# Reading a minibinder's interface with a CheW-like domain

The surface this binder covers is largely nonpolar: strands bearing leucine, isoleucine and proline, bordered by a greasy loop and a helix, with backbone groups available for hydrogen bonding. It belongs to a CheW-like domain-containing protein from Sporolactobacillus, and its partner is a helical minibinder of 63 residues. The structures and binding effects described here may be plausible, but all are computed rather than measured.

Target sequence: MDEQIGITVFVGTEELSVSIDDVQEVIEPVPVLSVPVTHCFFTGLISLRGAIIPLVDLHSVLHESPSRFTNKDKKYIICRSGQKSIAIDIDSVGDTFSFTSDQVSAPANDKTVLQQLVSGQIRLADRELPLLSIARVIAYTSKLNAKQREQLGYLAVH

Starting binder: MKEKFETIYDLLELFLEIVKGVNEGDKKRLERGMKILQNNFPNVSKEKREKFVKKLIERVRSN

In silico complex, binder last:
Amino acid sequence: MDEQIGITVFVGTEELSVSIDDVQEVIEPVPVLSVPVTHCFFTGLISLRGAIIPLVDLHSVLHESPSRFTNKDKKYIICRSGQKSIAIDIDSVGDTFSFTSDQVSAPANDKTVLQQLVSGQIRLADRELPLLSIARVIAYTSKLNAKQREQLGYLAVH
Amino acid sequence: MKEKFETIYDLLELFLEIVKGVNEGDKKRLERGMKILQNNFPNVSKEKREKFVKKLIERVRSN
């Protein structure tokens, strides 16, 4: 049986999906420890049962700026890929749904940041949902470039 | 333990080593971790580094 389960998540105006196999849990927001990093993707760190997990604002990743919506239903979705965990700050969590591999098409052939973060699109009866690849989200958001490493030192100088 | 950071996860490894050094009373581990932290934040005062480490430990212990 080729049945898989996805969960929808909302980031700004985007409705996205994540395979439940990549989701550890969904939690209410918890306190965030800021690290002196000016990179807009990396919000900081959270602690969950003794583990330290990086928190990323996916809205900032997709739109290059912070969300303008009120965060009344905000959740952190804790995901895993291999031995790495990541917390994603999302506006809200939607429903679960089932799908099969024949409903998944390749990522769009454009250069948008979103298409760099997905493994494909899930075709449902009434819409098509980008399927986030947690491995790609981690790869895109976790790298520190030379400018970001310099900014780590700069922000802490006061 | 890495001494130069290319990803956020390199920072997490350093932070976990520092926390482990404090929690286990391992002075060599703590000293090594603090030196690496200093080397990667060269423009941060000793006071600010120590405050950050205190907050880090408090957050890990409280959760």

Each variant is built on the best design so far, called the baseline, and compared with it. All changes are in the binder.

## Leu12Ile

Does it matter where a side chain in the first helix branches? Here it does: Leu12Ile is computed to be favorable and enters the baseline. Both isomers rest against the target's strand residues Leu45, Ile52 and Pro54, so the contacts alone do not explain the gain. Isoleucine may simply fit this patch more closely.

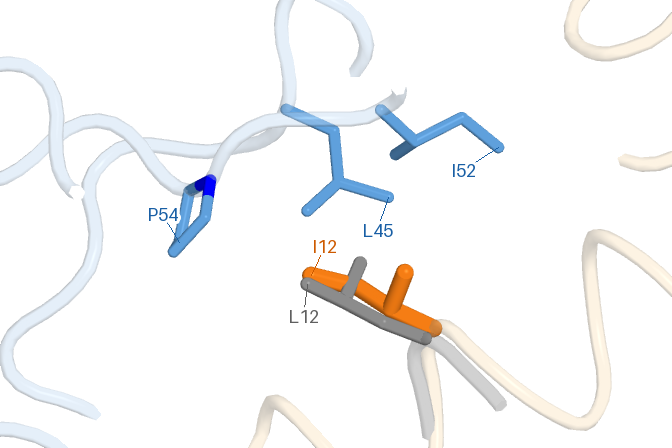
Leu12Ile, with the old side chain in gray, the new one in orange, and target Leu45, Ile52 and Pro54 in blue. In every panel, a dashed line is a polar contact in that particular model; some don't hold up in repeat predictions, and the text doesn't count them.

## Ile12Val and Lys55Asp

What if Ile12Val shortens that side chain while Lys55Asp reverses a charge in the third helix? The pair is computed to be unfavorable, and the baseline stands. Valine keeps target Ile52 but loses Leu45 and Pro54, while aspartate only grazes target Leu33, against which the lysine lay. Either loss of nonpolar contact could be responsible.

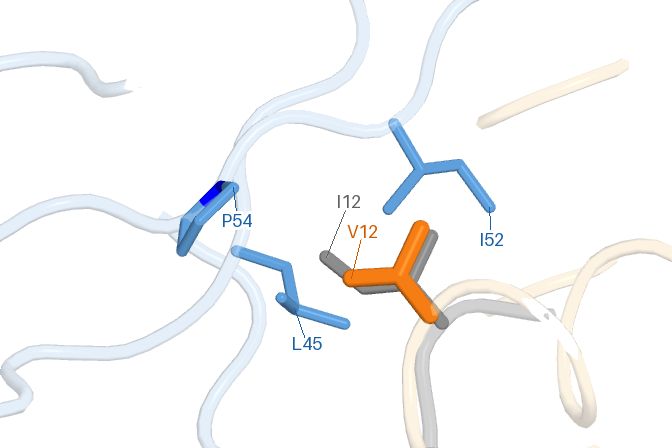
Ile12Val beside target Leu45, Ile52 and Pro54.

## Phe41Asn

Can a binder loop trade an aromatic ring for a small amide? Phe41Asn is computed to be unfavorable and is not kept. The phenylalanine has no consistent target partner in this baseline, and asparagine merely brushes target Pro36 and Gly153. These contacts leave the result unexplained.

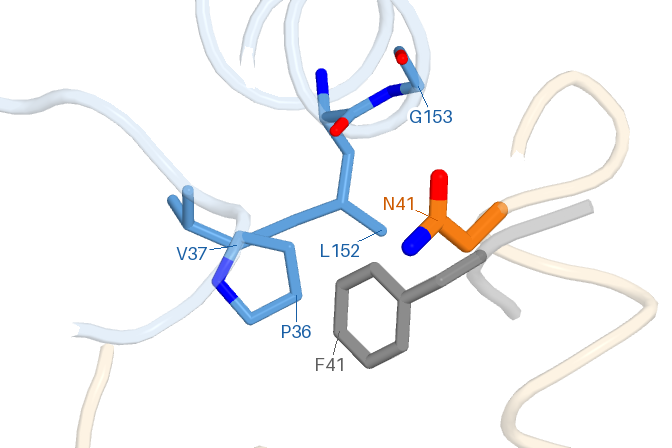
Phe41Asn with target Pro36, Val37, Leu152 and Gly153.

## Tyr9Gln, Ile12Val and Arg59Gln

How do Tyr9Gln and Ile12Val in the first helix combine with Arg59Gln in the third? Together they are computed to be unfavorable, so none carries forward. The tyrosine lies against target Pro54, Lys84, Ser85, Ile138 and Ser142 and hydrogen-bonds to the Ser85 backbone; glutamine retains only Lys84 and Ile138. Binder Val12 loses target Leu45.

Binder Gln59 gains a hydrogen bond to the backbone of target Pro31 and meets target Leu33, which binder Lys55 now leaves. The losses along the first helix probably outweigh that gain.

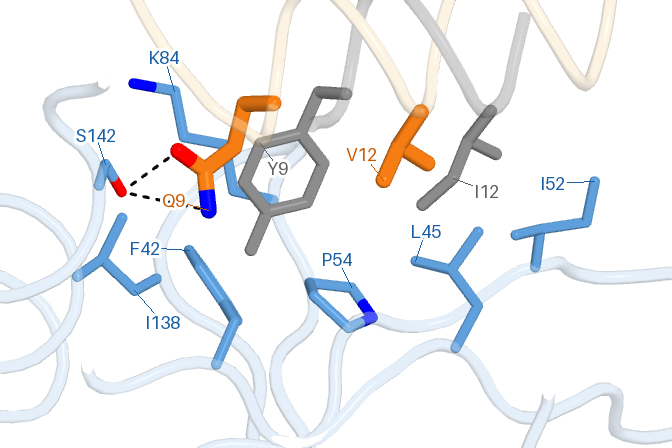
Tyr9Gln and Ile12Val among target Leu45, Ile52, Pro54, Lys84, Ile138 and Ser142.

## Thr7Gln

What does a longer polar residue do just before the first helix? Thr7Gln is computed to be unfavorable, and threonine stays. Glutamine hydrogen-bonds to target Lys84 but gives up threonine's contact with target Ser142, and binder Lys55 comes away from target Leu33. A surface hydrogen bond competes with water, so it may not repay the lost packing.

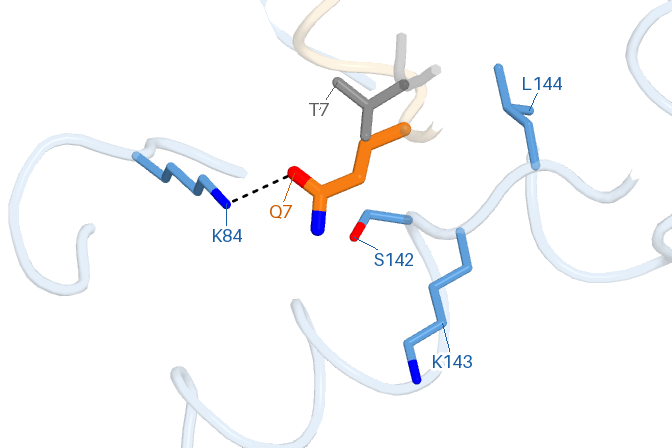
Thr7Gln near target Lys84, Ser142, Lys143 and Leu144.

## Ile8Asn, Leu11Trp and Asn63Gln

Suppose the first helix takes Ile8Asn and Leu11Trp, and the chain's end takes Asn63Gln: what follows? This variant is computed to be strongly unfavorable and is set aside. In the baseline, binder Ile8 nestles against target Phe42, Pro54 and Ser142, whereas binder Leu11 and Asn63 only skim the surface.

The variant cannot be placed reliably on the target, so its contacts are unknown. A polar amide at a greasy site and a bulky ring at the rim are both plausible causes.

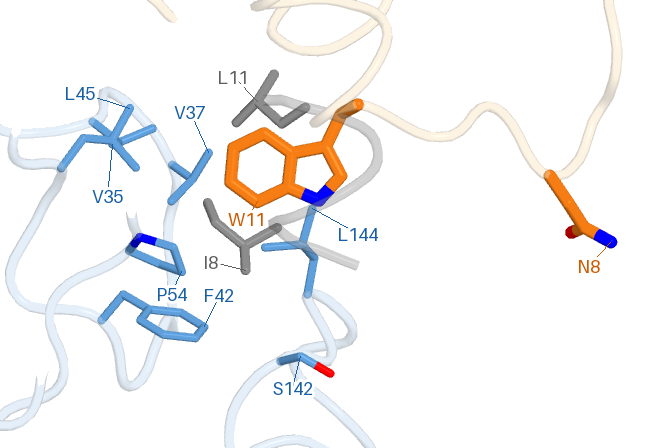
Ile8Asn and Leu11Trp, overlaid on the baseline's pose, with target Val35, Val37, Phe42, Pro54 and Ser142.

## Thr7Phe

Would an aromatic ring suit binder position 7? Thr7Phe is computed to be unfavorable, leaving the baseline as it is. The ring finds target Leu152 instead of Ser142, and the binder settles differently. Backbone hydrogen bonds from binder Glu6 to target Leu144 and from binder Ile8 to target Ser142 disappear, as does the packing of that second pair. Compact threonine may be what lets the two backbones lie together.

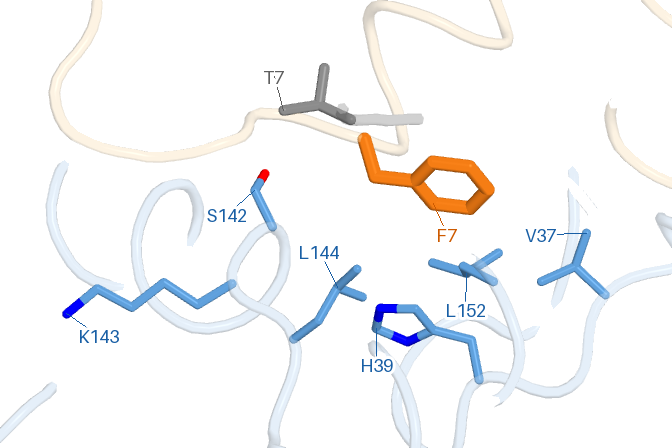
Thr7Phe with target Ser142, Lys143, Leu144 and Leu152.

## Lys55Glu and Arg59Met

What happens when Lys55Glu and Arg59Met replace two positive residues in the third helix? The result is computed to be favorable, and both join the baseline. Arginine only skirted target Pro31, Val32 and Ser47, but methionine lies against target Leu33, Leu45, Ile46 and Ser47. Glutamate makes less contact with target Leu33 than lysine did, and binder Thr7 gains target Lys143.

A flexible, uncharged side chain reaching a nonpolar patch is the likeliest explanation, although neither change is tested alone.

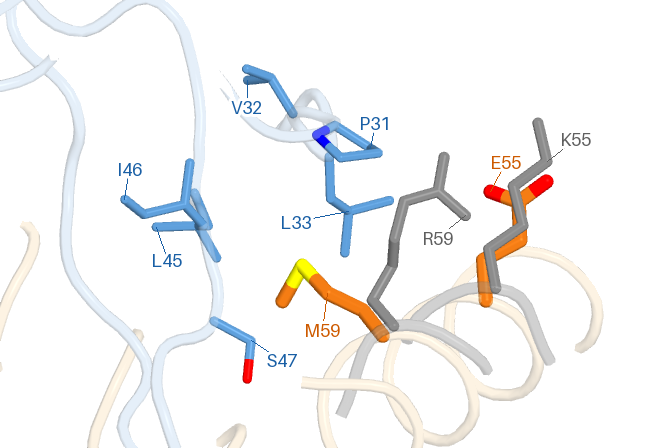
Arg59Met and Lys55Glu beside target Pro31, Val32, Leu33, Leu45, Ile46 and Ser47.

## Glu6Arg, Thr7Phe and Asn39Met

How does Thr7Phe fare alongside neighboring Glu6Arg and the second helix's Asn39Met? The combination is computed to be markedly unfavorable and is dropped. Binder Arg6 loses the backbone bond to target Leu144, and binder Phe7 trades threonine's seat on target Ser142 and Lys143 for glancing contacts. Neither residue at binder position 39 engages the target steadily.

The binder moves, and its Ile8 and Tyr9 both leave target Ser142, though the isoleucine picks up target Thr141. The lost backbone pairing echoes Thr7Phe alone, but the other changes may contribute.

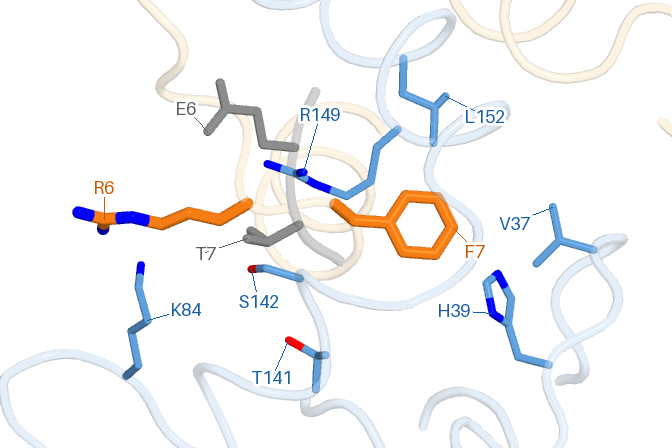
Thr7Phe and Glu6Arg with target Val37, Thr141, Ser142 and Arg149.

## Glu6Asp, Ile12Val and Leu56Phe

What comes of shortening two side chains, through Glu6Asp and Ile12Val, while Leu56Phe enlarges one in the third helix? The set is computed to be unfavorable and is not adopted. Aspartate preserves the backbone bond to target Leu144. Phenylalanine adds target Leu45 and Ile52 to leucine's contact with Leu33, and its neighbors in that helix also gain partners.

However, binder Val12 loses target Pro54, while binder Phe15 and Leu16 lose target Leu45 and Ile52, respectively. The third helix may be gaining ground at the first helix's expense.

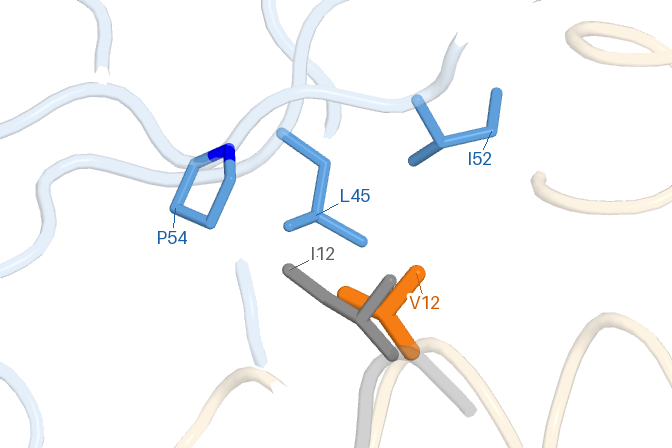
Ile12Val facing target Leu45, Ile52 and Pro54.

## Tyr9Pro

Proline often sits near the start of a helix, so how does it do at binder position 9? Tyr9Pro is computed to be highly unfavorable, and tyrosine remains. The ring's broad contact and its hydrogen bond to target Ser85 give way to a faint touch on target Ser142. The binder repositions, and its Thr7 loses target Lys143. Proline probably lacks the reach this site needs and may also distort the local backbone.

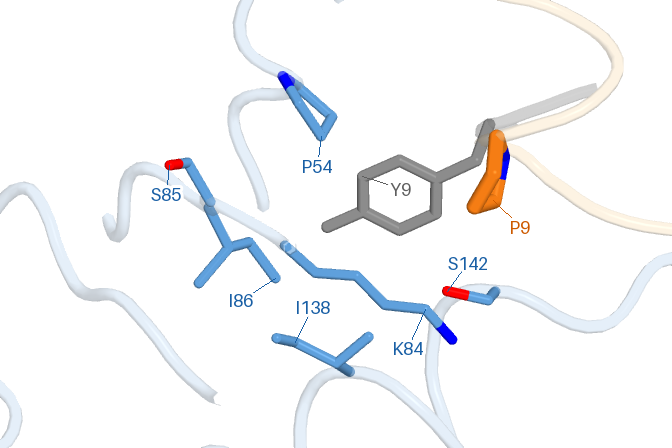
Tyr9Pro among target Pro54, Lys84, Ser85, Ile86, Ile138 and Ser142.

## Phe52Val

Does size matter at binder position 52, in the third helix? It seems to: Phe52Val is computed to be unfavorable, so the ring is retained. Phenylalanine meets target Leu33, whereas valine meets target Leu155 in an altered binding orientation. Binder Phe15 loses target Val35, and new contacts from binder Phe5 and Leu56 apparently do not compensate. The larger side chain may help seat the binder on the target's greasy loop.

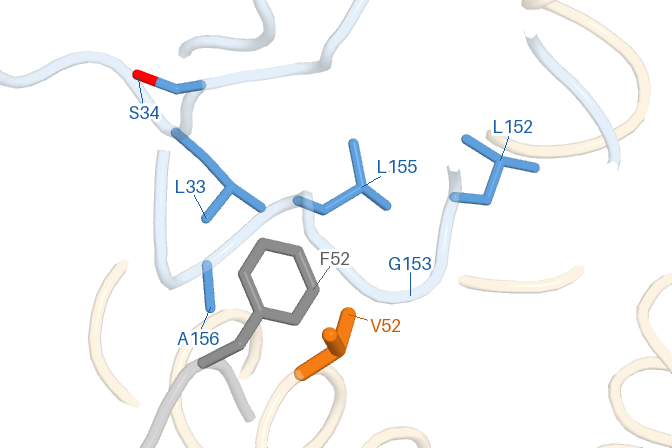
Phe52Val with target Leu33, Ser34, Leu152 and Leu155.

## Ile12Tyr and Phe41Met

What if Ile12Tyr adds a ring to the first helix as Phe41Met removes one from a loop? This pair is computed to be unfavorable by a wide margin, and the baseline holds. Tyrosine keeps target Leu45 and Pro54 but loses Ile52, and binder Ile8 parts from target Pro54. Methionine gives up target Pro36 for a light touch on Leu152, while binder Pro42 gains target Gly153. Tyrosine may be too bulky for the strand patch, though its effect is not isolated.

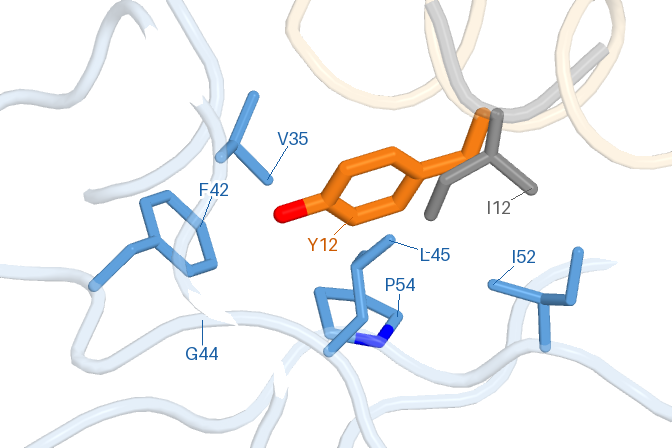
Ile12Tyr near target Phe42, Leu45, Ile52 and Pro54.

## Phe5Trp and Ile8His

How does the interface respond to Phe5Trp in the opening loop and Ile8His in the first helix? The variant is computed to be strongly unfavorable and goes no further. Tryptophan firms up a marginal contact with target Leu152. Histidine keeps target Phe42 and Ser142, adds Leu144 and hydrogen-bonds to target His39, but loses Pro54. Binder Thr7 also loses target Lys143.

Burying a polar ring where isoleucine sat may cost more than the added contacts return, although tryptophan could share the blame.

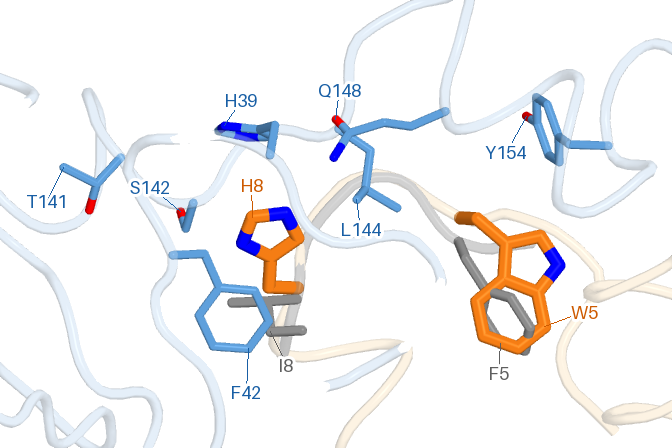
Ile8His and Phe5Trp with target His39, Phe42, Ser142 and Leu144.

## Thr7Leu, Phe41Met and Val60Leu

Where do three nonpolar replacements, Thr7Leu, Phe41Met and Val60Leu, lead? They are computed to be very unfavorable, and none is kept. Binder Leu7 holds target Ser142 but not Lys143. Methionine adds target Val37 to Pro36, and binder Leu60, in the third helix, meets target Ile52 as valine did.

The clearer difference lies in the backbone: binder Glu6, Ile8 and Asn63 lose their hydrogen bonds to target Leu144, Ser142 and Arg49, respectively. That loss plausibly drives the outcome.

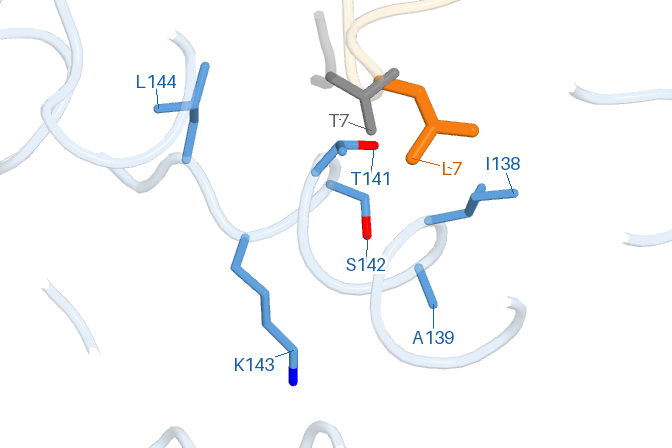
Thr7Leu beside target Thr141, Ser142, Lys143 and Leu144.

## Phe5Ile, Phe15Leu and Leu16Asp

What results when Phe5Ile and Phe15Leu remove two rings and Leu16Asp puts a charge on the first helix? The trio is computed to be strongly favorable and becomes the baseline. Binder Ile5, like the phenylalanine before it, hardly reaches the target. Binder Phe15 lay against target Val35 and Leu45, but leucine only brushes Leu45 and Ile52. Aspartate loosens the contact with target Ile52, which binder Leu56 now takes up.

These mostly lighter contacts do not readily explain so large a gain. Less crowding may let the helices seat better, but no single change can take the credit.

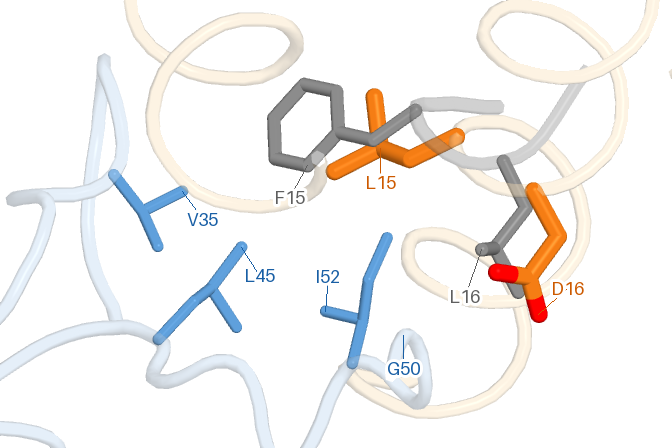
Phe15Leu and Leu16Asp with target Val35, Leu45, Gly50 and Ile52.

## What does this target want from a binder?

The best design overall carries Phe5Ile, Leu12Ile, Phe15Leu, Leu16Asp, Lys55Glu and Arg59Met. It is computed to be far more favorable than the start, and its interface is predicted with confidence.

Final binder: MKEKIETIYDLIELLDEIVKGVNEGDKKRLERGMKILQNNFPNVSKEKREKFVKELIEMVRSN

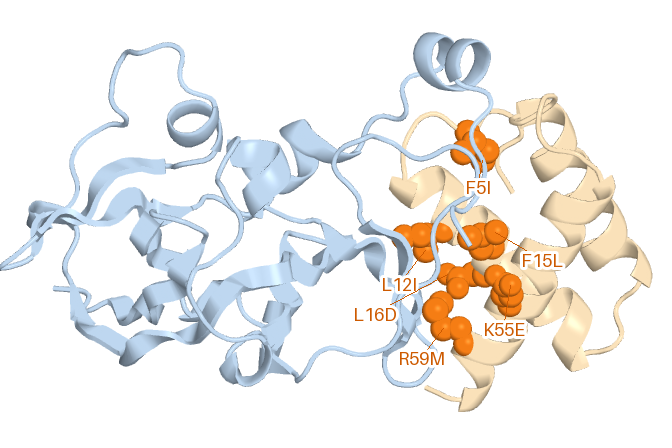
The whole final complex, with the target in pale blue, the binder in pale orange and side chains that differ from the start as orange spheres.

The predictions favor a first helix with isoleucine at position 8 against target Phe42 and Pro54, tyrosine at 9 reaching the backbone of target Ser85, and isoleucine at 12 over target Leu45, Ile52 and Pro54. They also favor compact threonine at binder position 7, between residues whose backbones pair with target Leu144 and Ser142.

In the binder's third helix, they favor nonpolar Phe52, Leu56, Met59 and Val60, which together cover the target from loop residue Leu33 to strand residue Ile52. Phenylalanine is preferred at binder position 41, while positions 5, 15 and 16 do better, as a group, with less hydrophobic bulk.

The models disfavor longer side chains at binder position 7 and removal of the rings at 9, 41 or 52. Polar residues at 8 and smaller or bulkier ones at 12 also look worth avoiding, though they appear only alongside other changes. Throughout, the predictions favor well-fitted nonpolar side chains and intact backbone hydrogen bonds over simply adding contacts.